# Antibody Fv mutations at an interface with β-L-arabinobiosidase

The target, from β-L-arabinobiosidase (HypBA2) of Bifidobacterium longum subsp. longum: TNVDSASKSTTNVAKDADVTGTTYAEKDTNYPAKNAVDGKTVMESFWGTKGSENKTDTLNIKFKDGKQKIDDIRLYFYQSSSSQTISGYAEPANYKLEYQKDDGTWAPIADQVRTPNYAGANYNRIQFTPVETTTIRVTFTPQAGMAVGVKEIEAYNT

The starting Fv: VH: QVQLVQSGAEVKKPGASVKVSCKAFGYTFTDYYLHWVRQAPGQGLEWVGWINPNRGDTIYAQKFQGRVTMTRDTSISTAYMELSRLRSDDTAVYYCARDYSGWEPYYFDYWGQGTMVTVSS VL: DIQMTQSPSSVSASVGDRVTIACRASQSISSYLNWYQQRPGKAPQLLIYYASRLQSGVPSRFSGSGSGTDFTLTINSLQPEDFATYYCQQYYDYPWTFGGGTKLEIK

A model of the two together, with the target as the first chain:
């Protein structure tokens, strides 16, 4: 099918992405990085950083269909509750979005508008000036004493 | 008309604590992170940490971990930095500074006027 | 911690001159670098973010460039109000760190 490059798309290009560049997954892991790109936003399908000794951890998303034009990222965080057996997770204190340039170096995604403008407990939408890239990465700074769980990252050209 | 107004100068002895306030005007206080940055006399700038005024969570530079506490009172749009077990090398001007968008990019678009804290025996 | 090294520590220049101030990071910080101006007795003020983006209201004679570890701030056609101390600041990784400053003095 010939996709019109001027048309907006409802296709999540991050689904089933290669996540092997991700810096950490829980040891013996129930919460591997692939859970962040499996198309499921339900609470038990998330990438978790519990047990990481890193100050920050990075989720690396290499698009399966190669170079994509994107302008819209959606992040869904897992948050532990008193009624859940999966403890120690909260939305990150902060997150940083980057794309990979053609020469293999990384650049910040510029001109972001975040909704909400802080890391929301679940859903976060980040709109920006379009970039063309094969790979994005998101670096998470956890809240003190907590780990980060990412239920899903999605990427669109809207 | 964004403005950050800080409490007045303090003189303290070694071992004491100091609590500096920073009152925000002209914007929605809970929408932006507040940072604390200090500058010893004749020296450069040193980041101390930040607070998310909405949630109250904080990140401190490791150097200050265990001695600094950052809090806020959202009802009066005021942030606080308390530094305990003061030493002579804590003598500095302490600034509060607003993070532009609260999340990205991270830069300080408005600064308080600074609070001089002098620690001497 | 990421060390930020500025050079020169001071520079003497005349109104109308072009000045370049360098900032080097001890590891790659991508483009996560800001530049601030601080006049004596005043709080710093943002000039440039993301290494090269001018803050609103900053004159076009200021420009920033670089990525990775090497960054520059350039001031074209110096004006009297530009005599101040300039700081770079990285926000790639905690703690945020500043360069040691470059004092720009009138010749």
């Amino acid at each position: 099918t010939n996709v019109d490059s001027a048309s907006k798309s409802t296709t999540n290009v991050a689904k089933d992405a290669d996540v092997t560049g991700t810096t950490y997954a829980e040891k013996d892991t129930n919460y591997p990085a692939k859970n962040a790109v499996d198309g499921k936003t339900v609470m038990e399908s998330f990438w978790g950083t519990k047990g990481s000794e890193n100050k920050t951890d990075t989720l690396n998303i290499k698009f399966k269909d190669g170079k994509q034009k994107i302008d819209d990222i959606r992040l869904y965080f897992y948050q532990s509750s008193s009624s859940q057996t999966i403890s120690g997770y909260a939305e990150p204190a902060n997150y940083k979005l980057e794309y990979q340039k053609d020469d293999g170096t990384w650049a910040p995604i510029a001109d972001q508008v975040r909704t909400p403008n802080y890391a929301g407990a679940n859903y976060n939408r980040i709109q920006f000036t379009p970039v063309e890239t094969t790979t994005i990465r998101v670096t998470f700074t956890p809240q003190a004493g907590m780990a980060v769980g990412v239920k899903e990252i999605e990427a669109y050209n809207t | 008309q964004v403005q950050l107004v800080q409490s007045g100068a303090e003189v303290k002895k070694p071992g004491a604590s100091v609590k500096v306030s920073c009152k925000a005007f002209g914007y929605t206080f809970t929408d932006y992170y507040l940072h604390w940055v200090r500058q010893a006399p004749g020296q450069g700038l040193e980041w101390v940490g930040w607070i998310n005024p909405n949630r109250g969570d904080t990140i401190y530079a490791q150097k200050f971990q265990g001695r600094v506490t950052m809090t806020r009172d959202t009802s009066i749009s005021t942030a606080y930095m308390e530094l305990s077990r003061l030493r002579s090398d804590d003598t500095a001007v302490y600034y509060c500074a607003r993070d532009y968008s609260g999340w990205e990019p991270y830069y300080f678009d408005y600064w308080g006027q600074g609070t001089m804290v002098t620690v001497s025996s | 911690d990421i060390q930020m090294t500025q050079s020169p520590s001071s520079v003497s220049a005349s109104v109308g001159d072009r000045v370049t101030i360098a900032c080097r990071a001890s590891q790659s910080i991508s483009s996560y670098l800001n530049w601030y101006q601080q006049r004596p007795g005043k709080a710093p003020q943002l000039l440039i973010y993301y290494a090269s983006r001018l803050q609103s209201g900053v004159p076009s004679r200021f420009s920033g460039s670089g990525s990775g570890t090497d960054f520059t701030l350039t001031i074209n056609s110096l004006q009297p109000e530009d005599f101040a101390t300039y700081y770079c600041q990285q926000y790639y990784d905690y703690p945020w760190t500043f360069g040691g400053g470059t004092k720009l003095e009138i010749k």

Numbering is sequential along each chain shown. Antibody residues are marked VH or VL, and unmarked residues belong to the target. All structures and outcomes described here come from computation, and none is an experimental measurement.

The site spans several strands and adjoining loops. In the starting model, VH Tyr33, VH Trp50 and VH Tyr106 gather around Ala93 and Asn94, while VL Tyr32 lies against Lys96, Glu98 and Pro108. Salt bridges join VH Arg55 to Glu91, VH Glu104 to Arg114, VL Arg53 to Asp111 and VL Asp93 to Lys55. This design serves as the first lead.

## 1. VH Tyr33Trp

VH Tyr33Trp, in CDR-H1, is predicted to be damaging. The tyrosine hydrogen-bonds to the backbone of Ala93, whereas the tryptophan variant cannot be placed reliably on the target. A bulkier ring without a hydroxyl may fit poorly against this strand. The starting design remains the current lead.

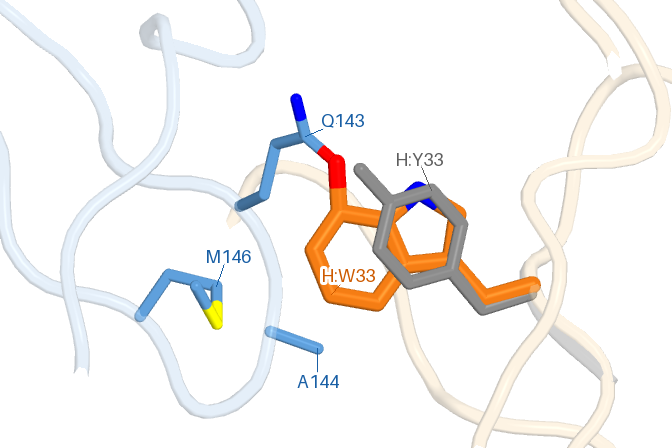
VH Tyr33Trp, with the old binder overlaid on the new pose, the old side chain in gray, the new one in orange and target Gln143, Ala144 and Met146 in blue. Only one of the repeated predictions is pictured each time, with dashes for its possible hydrogen bonds; the text goes by what most predictions agree on, which may be fewer bonds.

## 2. VH Asn54Tyr and VL Ser31Asp

With VH Asn54Tyr in CDR-H2 and VL Ser31Asp in CDR-L1, the modelled interface improves greatly. The asparagine only grazes Tyr118, in a target loop, but the tyrosine packs against it. VL position 31 touches Pro108 both before and after. Elsewhere, VH Trp50 gains contact with Asn94, and VH Ile59 with Ala93.

Better coverage of the Tyr118 ring is a plausible cause, although the effects of the two mutations cannot be separated. Both are carried forward.

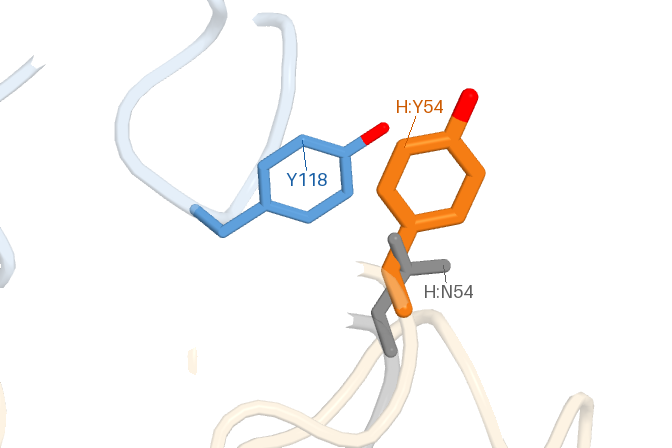
VH Asn54Tyr beside target Tyr118.

## 3. VL Tyr32Met

Computed binding goes down sharply with VL Tyr32Met in CDR-L1. The tyrosine rests on Lys96 and Pro108, and with methionine the model finds no dependable binding orientation. A flat ring probably supports the lysine chain and the proline in a way that a flexible side chain cannot. The mutation is dropped.

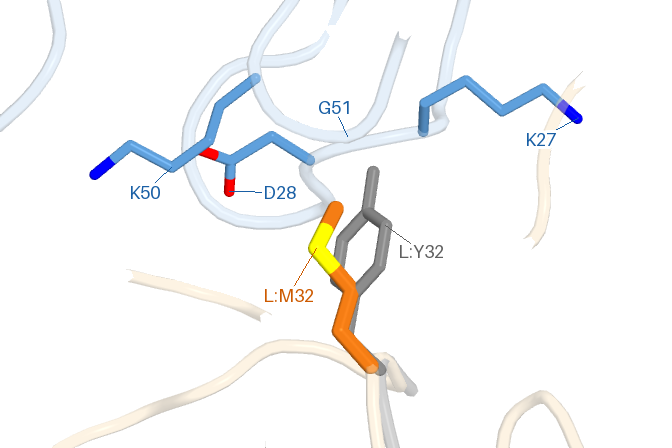
VL Tyr32Met, with the old binder overlaid on the new pose and target Lys27, Asp28, Lys50 and Gly51 drawn.

## 4. VH Tyr54Lys and VL Tyr91Asp

Combining VH Tyr54Lys with VL Tyr91Asp, in CDR-L3, is predicted to be advantageous. Lysine keeps the packing against Tyr118, presumably through its methylene groups, so this contact appears not to need a ring. VL position 91 has no persistent target contact in either form, and VH Trp50 loses its contact with Asn94. These changes do not explain the gain. The variant becomes the current lead.

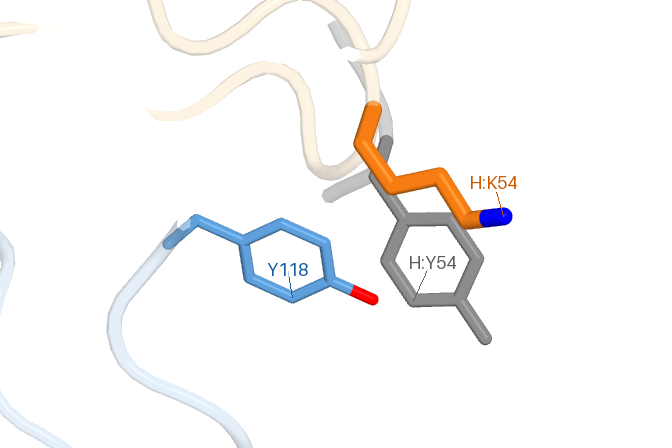
VH Tyr54Lys beside target Tyr118.

## 5. VH Lys54Tyr and VH Tyr100Arg

VH Lys54Tyr with VH Tyr100Arg, in CDR-H3, leaves computed binding about level. Packing on Tyr118 persists, and neither residue at VH position 100 steadily engages the target.

Other changes may offset one another. VH Gly102 gains a main-chain hydrogen bond with Arg114, VH Ile59 reaches Thr141 and VH Trp103 reaches Val113, while VH Asp31 loses its bond to Asn117 and VH Glu104 leaves Lys96. The current lead is unchanged.

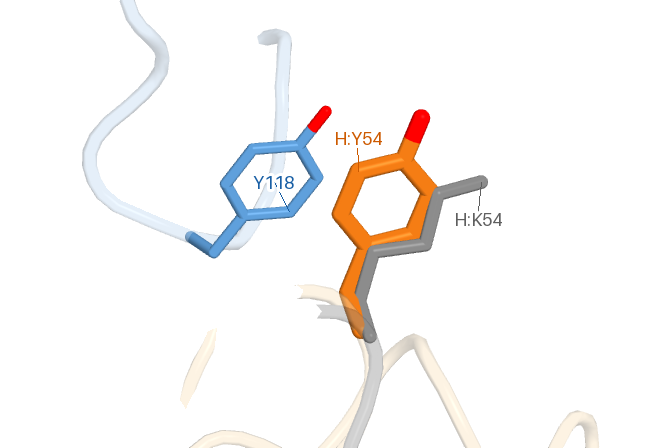
VH Lys54Tyr beside target Tyr118.

## 6. VH Thr58Trp

The modelled interface deteriorates with VH Thr58Trp in CDR-H2. Threonine makes no lasting target contact, whereas tryptophan reaches Ala144, and VH Glu104 gains a hydrogen bond to Gln112. However, the hydrogen bonds from VH Asp31 to Asn117 and from VH Arg55 to the Pro92 backbone disappear, as does the packing of VH Tyr33 on Tyr118. The added bulk may win a peripheral contact by displacing more useful ones. Threonine is retained.

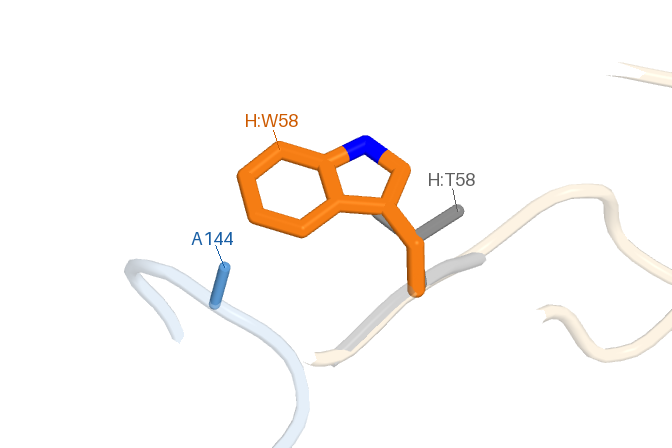
VH Thr58Trp beside target Ala144.

## 7. VH Lys54Phe and VH Tyr100Arg

The pair VH Lys54Phe and VH Tyr100Arg is predicted to be tolerated, with no clear gain. Phenylalanine takes over the contact with Tyr118, and the arginine just brushes Asn117. VH Tyr33 shifts its packing from Asn94 to Ala93, and VH Tyr106 lets go of Asn94. New contacts from VH Trp50 to Asn94 and from VH Arg55 to Gln143 may compensate. Variant 4 remains the current lead.

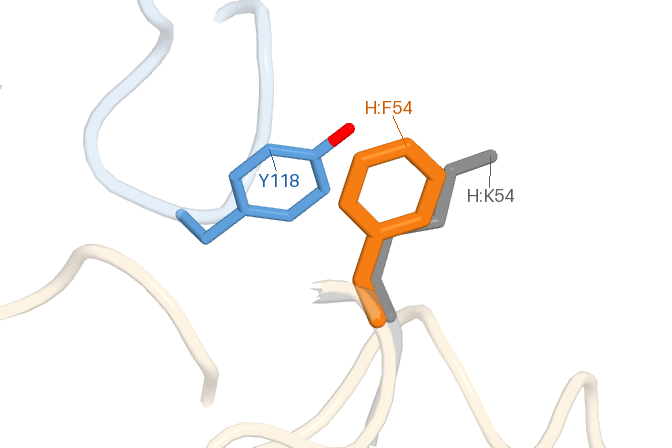
VH Lys54Phe beside target Tyr118.

## 8. VH Lys54Tyr, VH Tyr100Arg and VL Asn34His

When VH Lys54Tyr and VH Tyr100Arg are joined by VL Asn34His in CDR-L1, computed binding hardly moves. Tyr118 stays covered, and VL position 34 has no steady target partner before or after. The arginine now forms a salt bridge with Asp111, VL Tyr49 hydrogen-bonds to the same residue, and VL Arg53 meets Ala110. The new polar pairs may do little more than repay the cost of shedding water. The variant is not adopted.

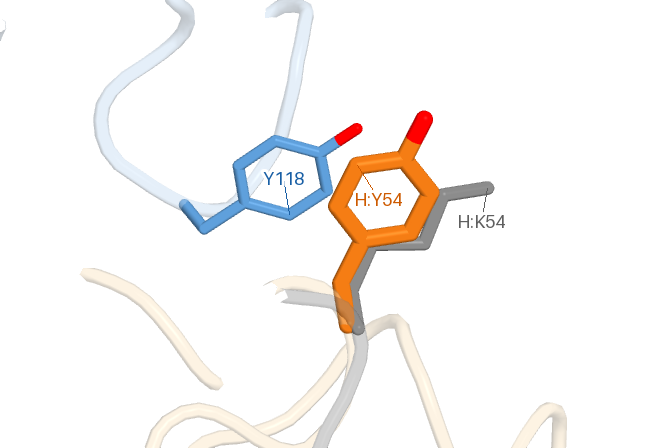
VH Lys54Tyr in variant 8, with target Tyr118.

## 9. VH Lys54His and VH Tyr100Arg

With VH Lys54His and VH Tyr100Arg, computed binding goes up. Histidine packs against Tyr118 as lysine does and also hydrogen-bonds to it, a pairing that suits a target side chain with both a ring and a hydroxyl. VH position 100 lacks a stable target contact in either form.

Variants 5 and 7 differ from this one only at VH position 54, which points to a contribution from histidine in this background. Both mutations enter the current lead.

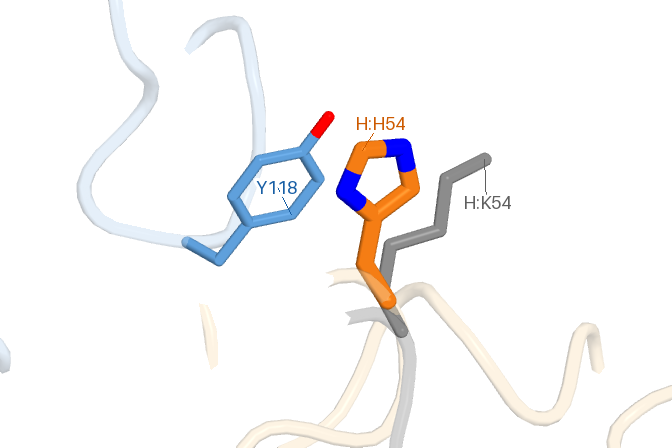
VH Lys54His beside target Tyr118.

## 10. VH His54Tyr and VL Asp91Glu

The modelled interface holds steady under VH His54Tyr and VL Asp91Glu. Tyrosine preserves the packing on Tyr118 but gives up the hydrogen bond, and glutamate, like aspartate, finds no regular partner on the target. The bond to Tyr118 may therefore matter less than variant 9 suggests. Neither mutation is kept.

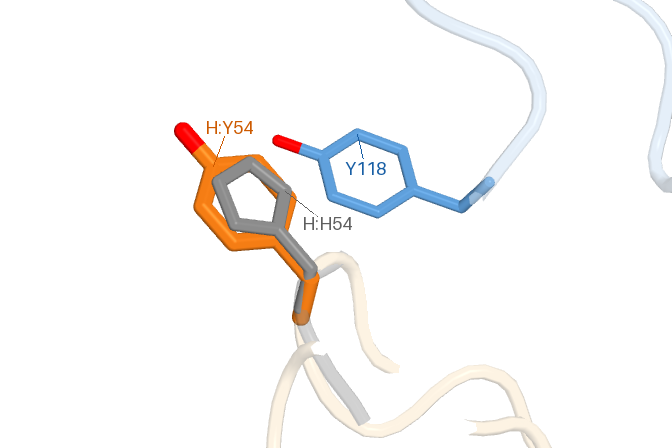
VH His54Tyr beside target Tyr118.

## 11. VH Tyr33Gln, VH Trp103Leu and VL Asp31Glu

Together, VH Tyr33Gln, VH Trp103Leu and VL Asp31Glu are predicted to be damaging. Glutamine keeps the hydrogen bond to the Ala93 backbone but loses the one to Ala119, along with the packing on Asn94 and Tyr118. In CDR-H3, leucine touches only Asp111, where tryptophan also covers Gln112. The glutamate skims Pro108, which the aspartate in the current lead no longer steadily contacts.

Hydrogen bonds from VH Gly102 to Arg114 and from VL Ser30 to target Trp106 are also lost, while new contacts form elsewhere with Tyr118, Gln143 and Asn94. Reduced aromatic surface is a likely cause, though no single mutation can be blamed. The current lead stands.

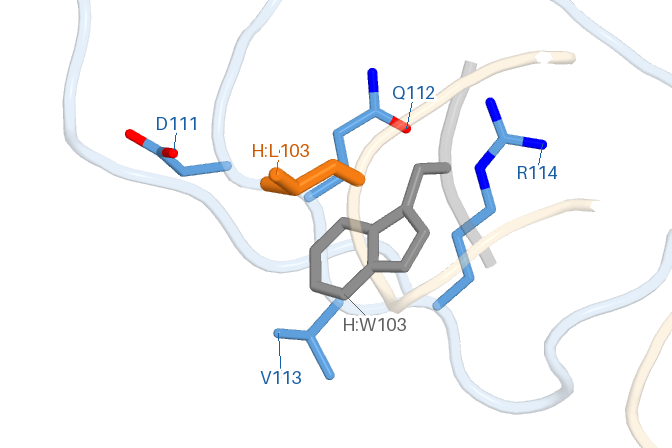
VH Trp103Leu with target Asp111, Gln112, Val113 and Arg114.

## 12. VH His54Tyr, VH Ser101Gly and VH Gly102Ser

VH His54Tyr with the CDR-H3 mutations VH Ser101Gly and VH Gly102Ser is predicted to be tolerated, without net benefit. VH position 101 stays in marginal contact with Asn117. The new serine trades glycine's backbone bond to Arg114 for hydrogen bonds to Asn94 and the backbones of Asn117 and Tyr118, and it also packs on Tyr118. Meanwhile, the bonds from VH position 54 to Tyr118 and from VH Tyr33 to Ala119 are lost. The two networks appear roughly equivalent, and variant 9 remains the current lead.

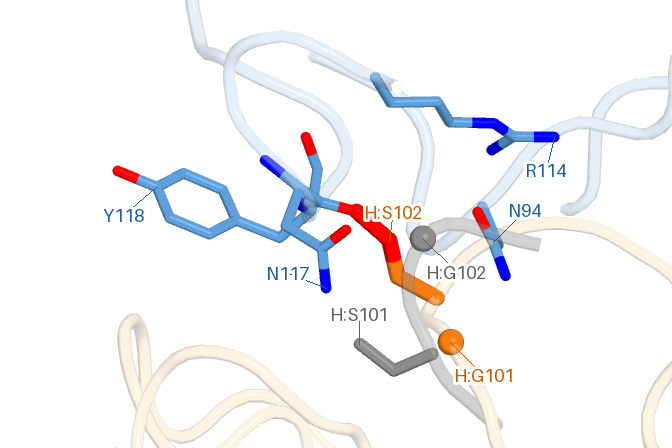
VH Gly102Ser and VH Ser101Gly, with the old binder overlaid on the new pose and target Asn94, Arg114, Asn117 and Tyr118 drawn.

## 13. VH His54Met

On its own, VH His54Met leaves computed binding essentially unchanged. Methionine lies against Tyr118 without hydrogen-bonding to it. Elsewhere, bonds to Ala119, Arg114 and Asn94 give way to bonds from VH Arg55 to the Ala93 backbone and from VH Arg100 to Asn117. This single substitution suggests that packing is the main role of VH position 54. Histidine stays in the current lead.

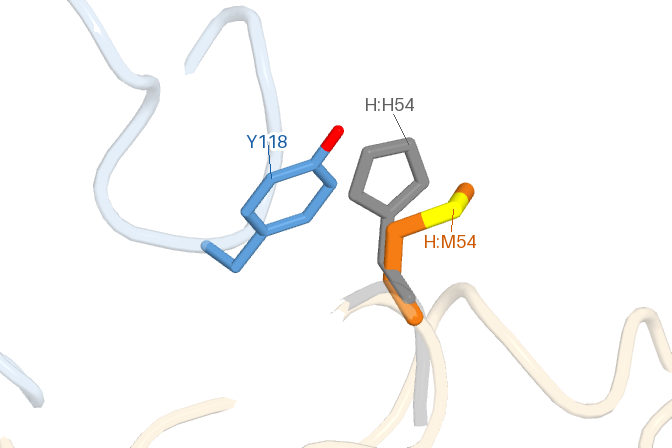
VH His54Met beside target Tyr118.

## 14. VH His54Tyr, VH Arg100Lys and VH Tyr106Trp

With VH His54Tyr, VH Arg100Lys and VH Tyr106Trp, the modelled interface deteriorates. The CDR-H3 tryptophan still packs on Asn94 but lacks the tyrosine's hydrogen bond to it. VH position 54 keeps only its packing on Tyr118, and VH position 100 remains without a steady contact. VH Tyr33 loses its hold on Asn94, Tyr118 and Ala119, although VH Glu104 gains bonds to Leu97 and Gln112.

Because VH His54Tyr is tolerated in variants 10 and 12, the larger ring beside Asn94 is the likeliest cause, but it is not tested alone. The variant is set aside.

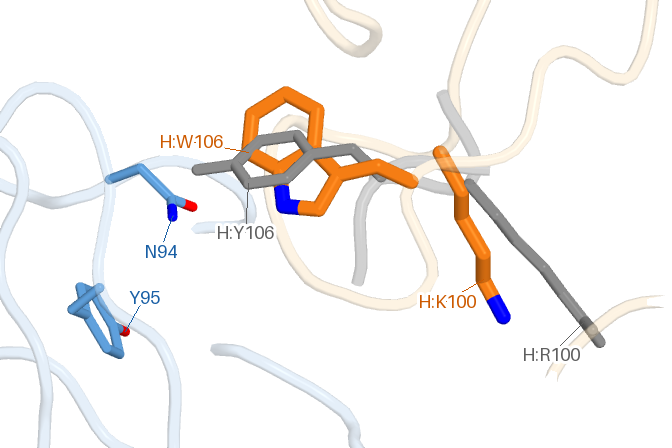
VH Tyr106Trp and VH Arg100Lys with target Asn94 and Tyr95.

## The resulting design

Variant 9 is the best design overall, and its confidently modelled interface is predicted to be far better than the starting one. It differs from the start by VH Asn54His, VH Tyr100Arg, VL Ser31Asp and VL Tyr91Asp. Of these residues, only the histidine steadily contacts the target.

Its sequence: VH: QVQLVQSGAEVKKPGASVKVSCKAFGYTFTDYYLHWVRQAPGQGLEWVGWINPHRGDTIYAQKFQGRVTMTRDTSISTAYMELSRLRSDDTAVYYCARDRSGWEPYYFDYWGQGTMVTVSS VL: DIQMTQSPSSVSASVGDRVTIACRASQSISDYLNWYQQRPGKAPQLLIYYASRLQSGVPSRFSGSGSGTDFTLTINSLQPEDFATYYCQQDYDYPWTFGGGTKLEIK

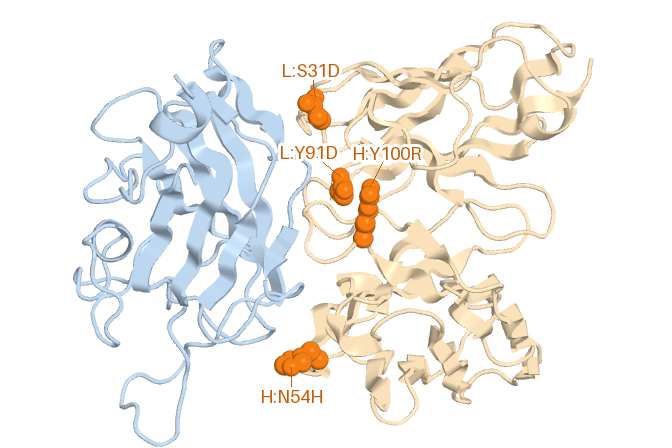
The whole final complex, with the target in pale blue, the binder in pale orange and the side chains that differ from the start as orange spheres.

## What the target wants from a binder

The predictions favor an interface built on tyrosines that both pack and hydrogen-bond. VL Tyr32 covers Lys96, Glu98 and Pro108, VH Tyr33 links Ala93 and Asn94 with Tyr118 and Ala119, and VH Tyr106 holds Asn94. Single mutations support the first two, whereas the case for VH Tyr106, and for the large ring of VH Trp103, rests on combined changes.

At VH position 54, they favor a side chain large enough to lie against Tyr118. Histidine does so, methionine performs similarly, and tyrosine, phenylalanine and lysine also make the contact. Salt bridges from VH Arg55 to Glu91, VL Arg53 to Asp111 and VL Asp93 to Lys55 are present in both the starting and final models, though no variant tests them.

The predictions disfavor methionine at VL position 32, tryptophan at VH positions 33 and 58, and possibly tryptophan at VH position 106. Added contacts often bring no computed benefit, particularly when established ones are lost in exchange.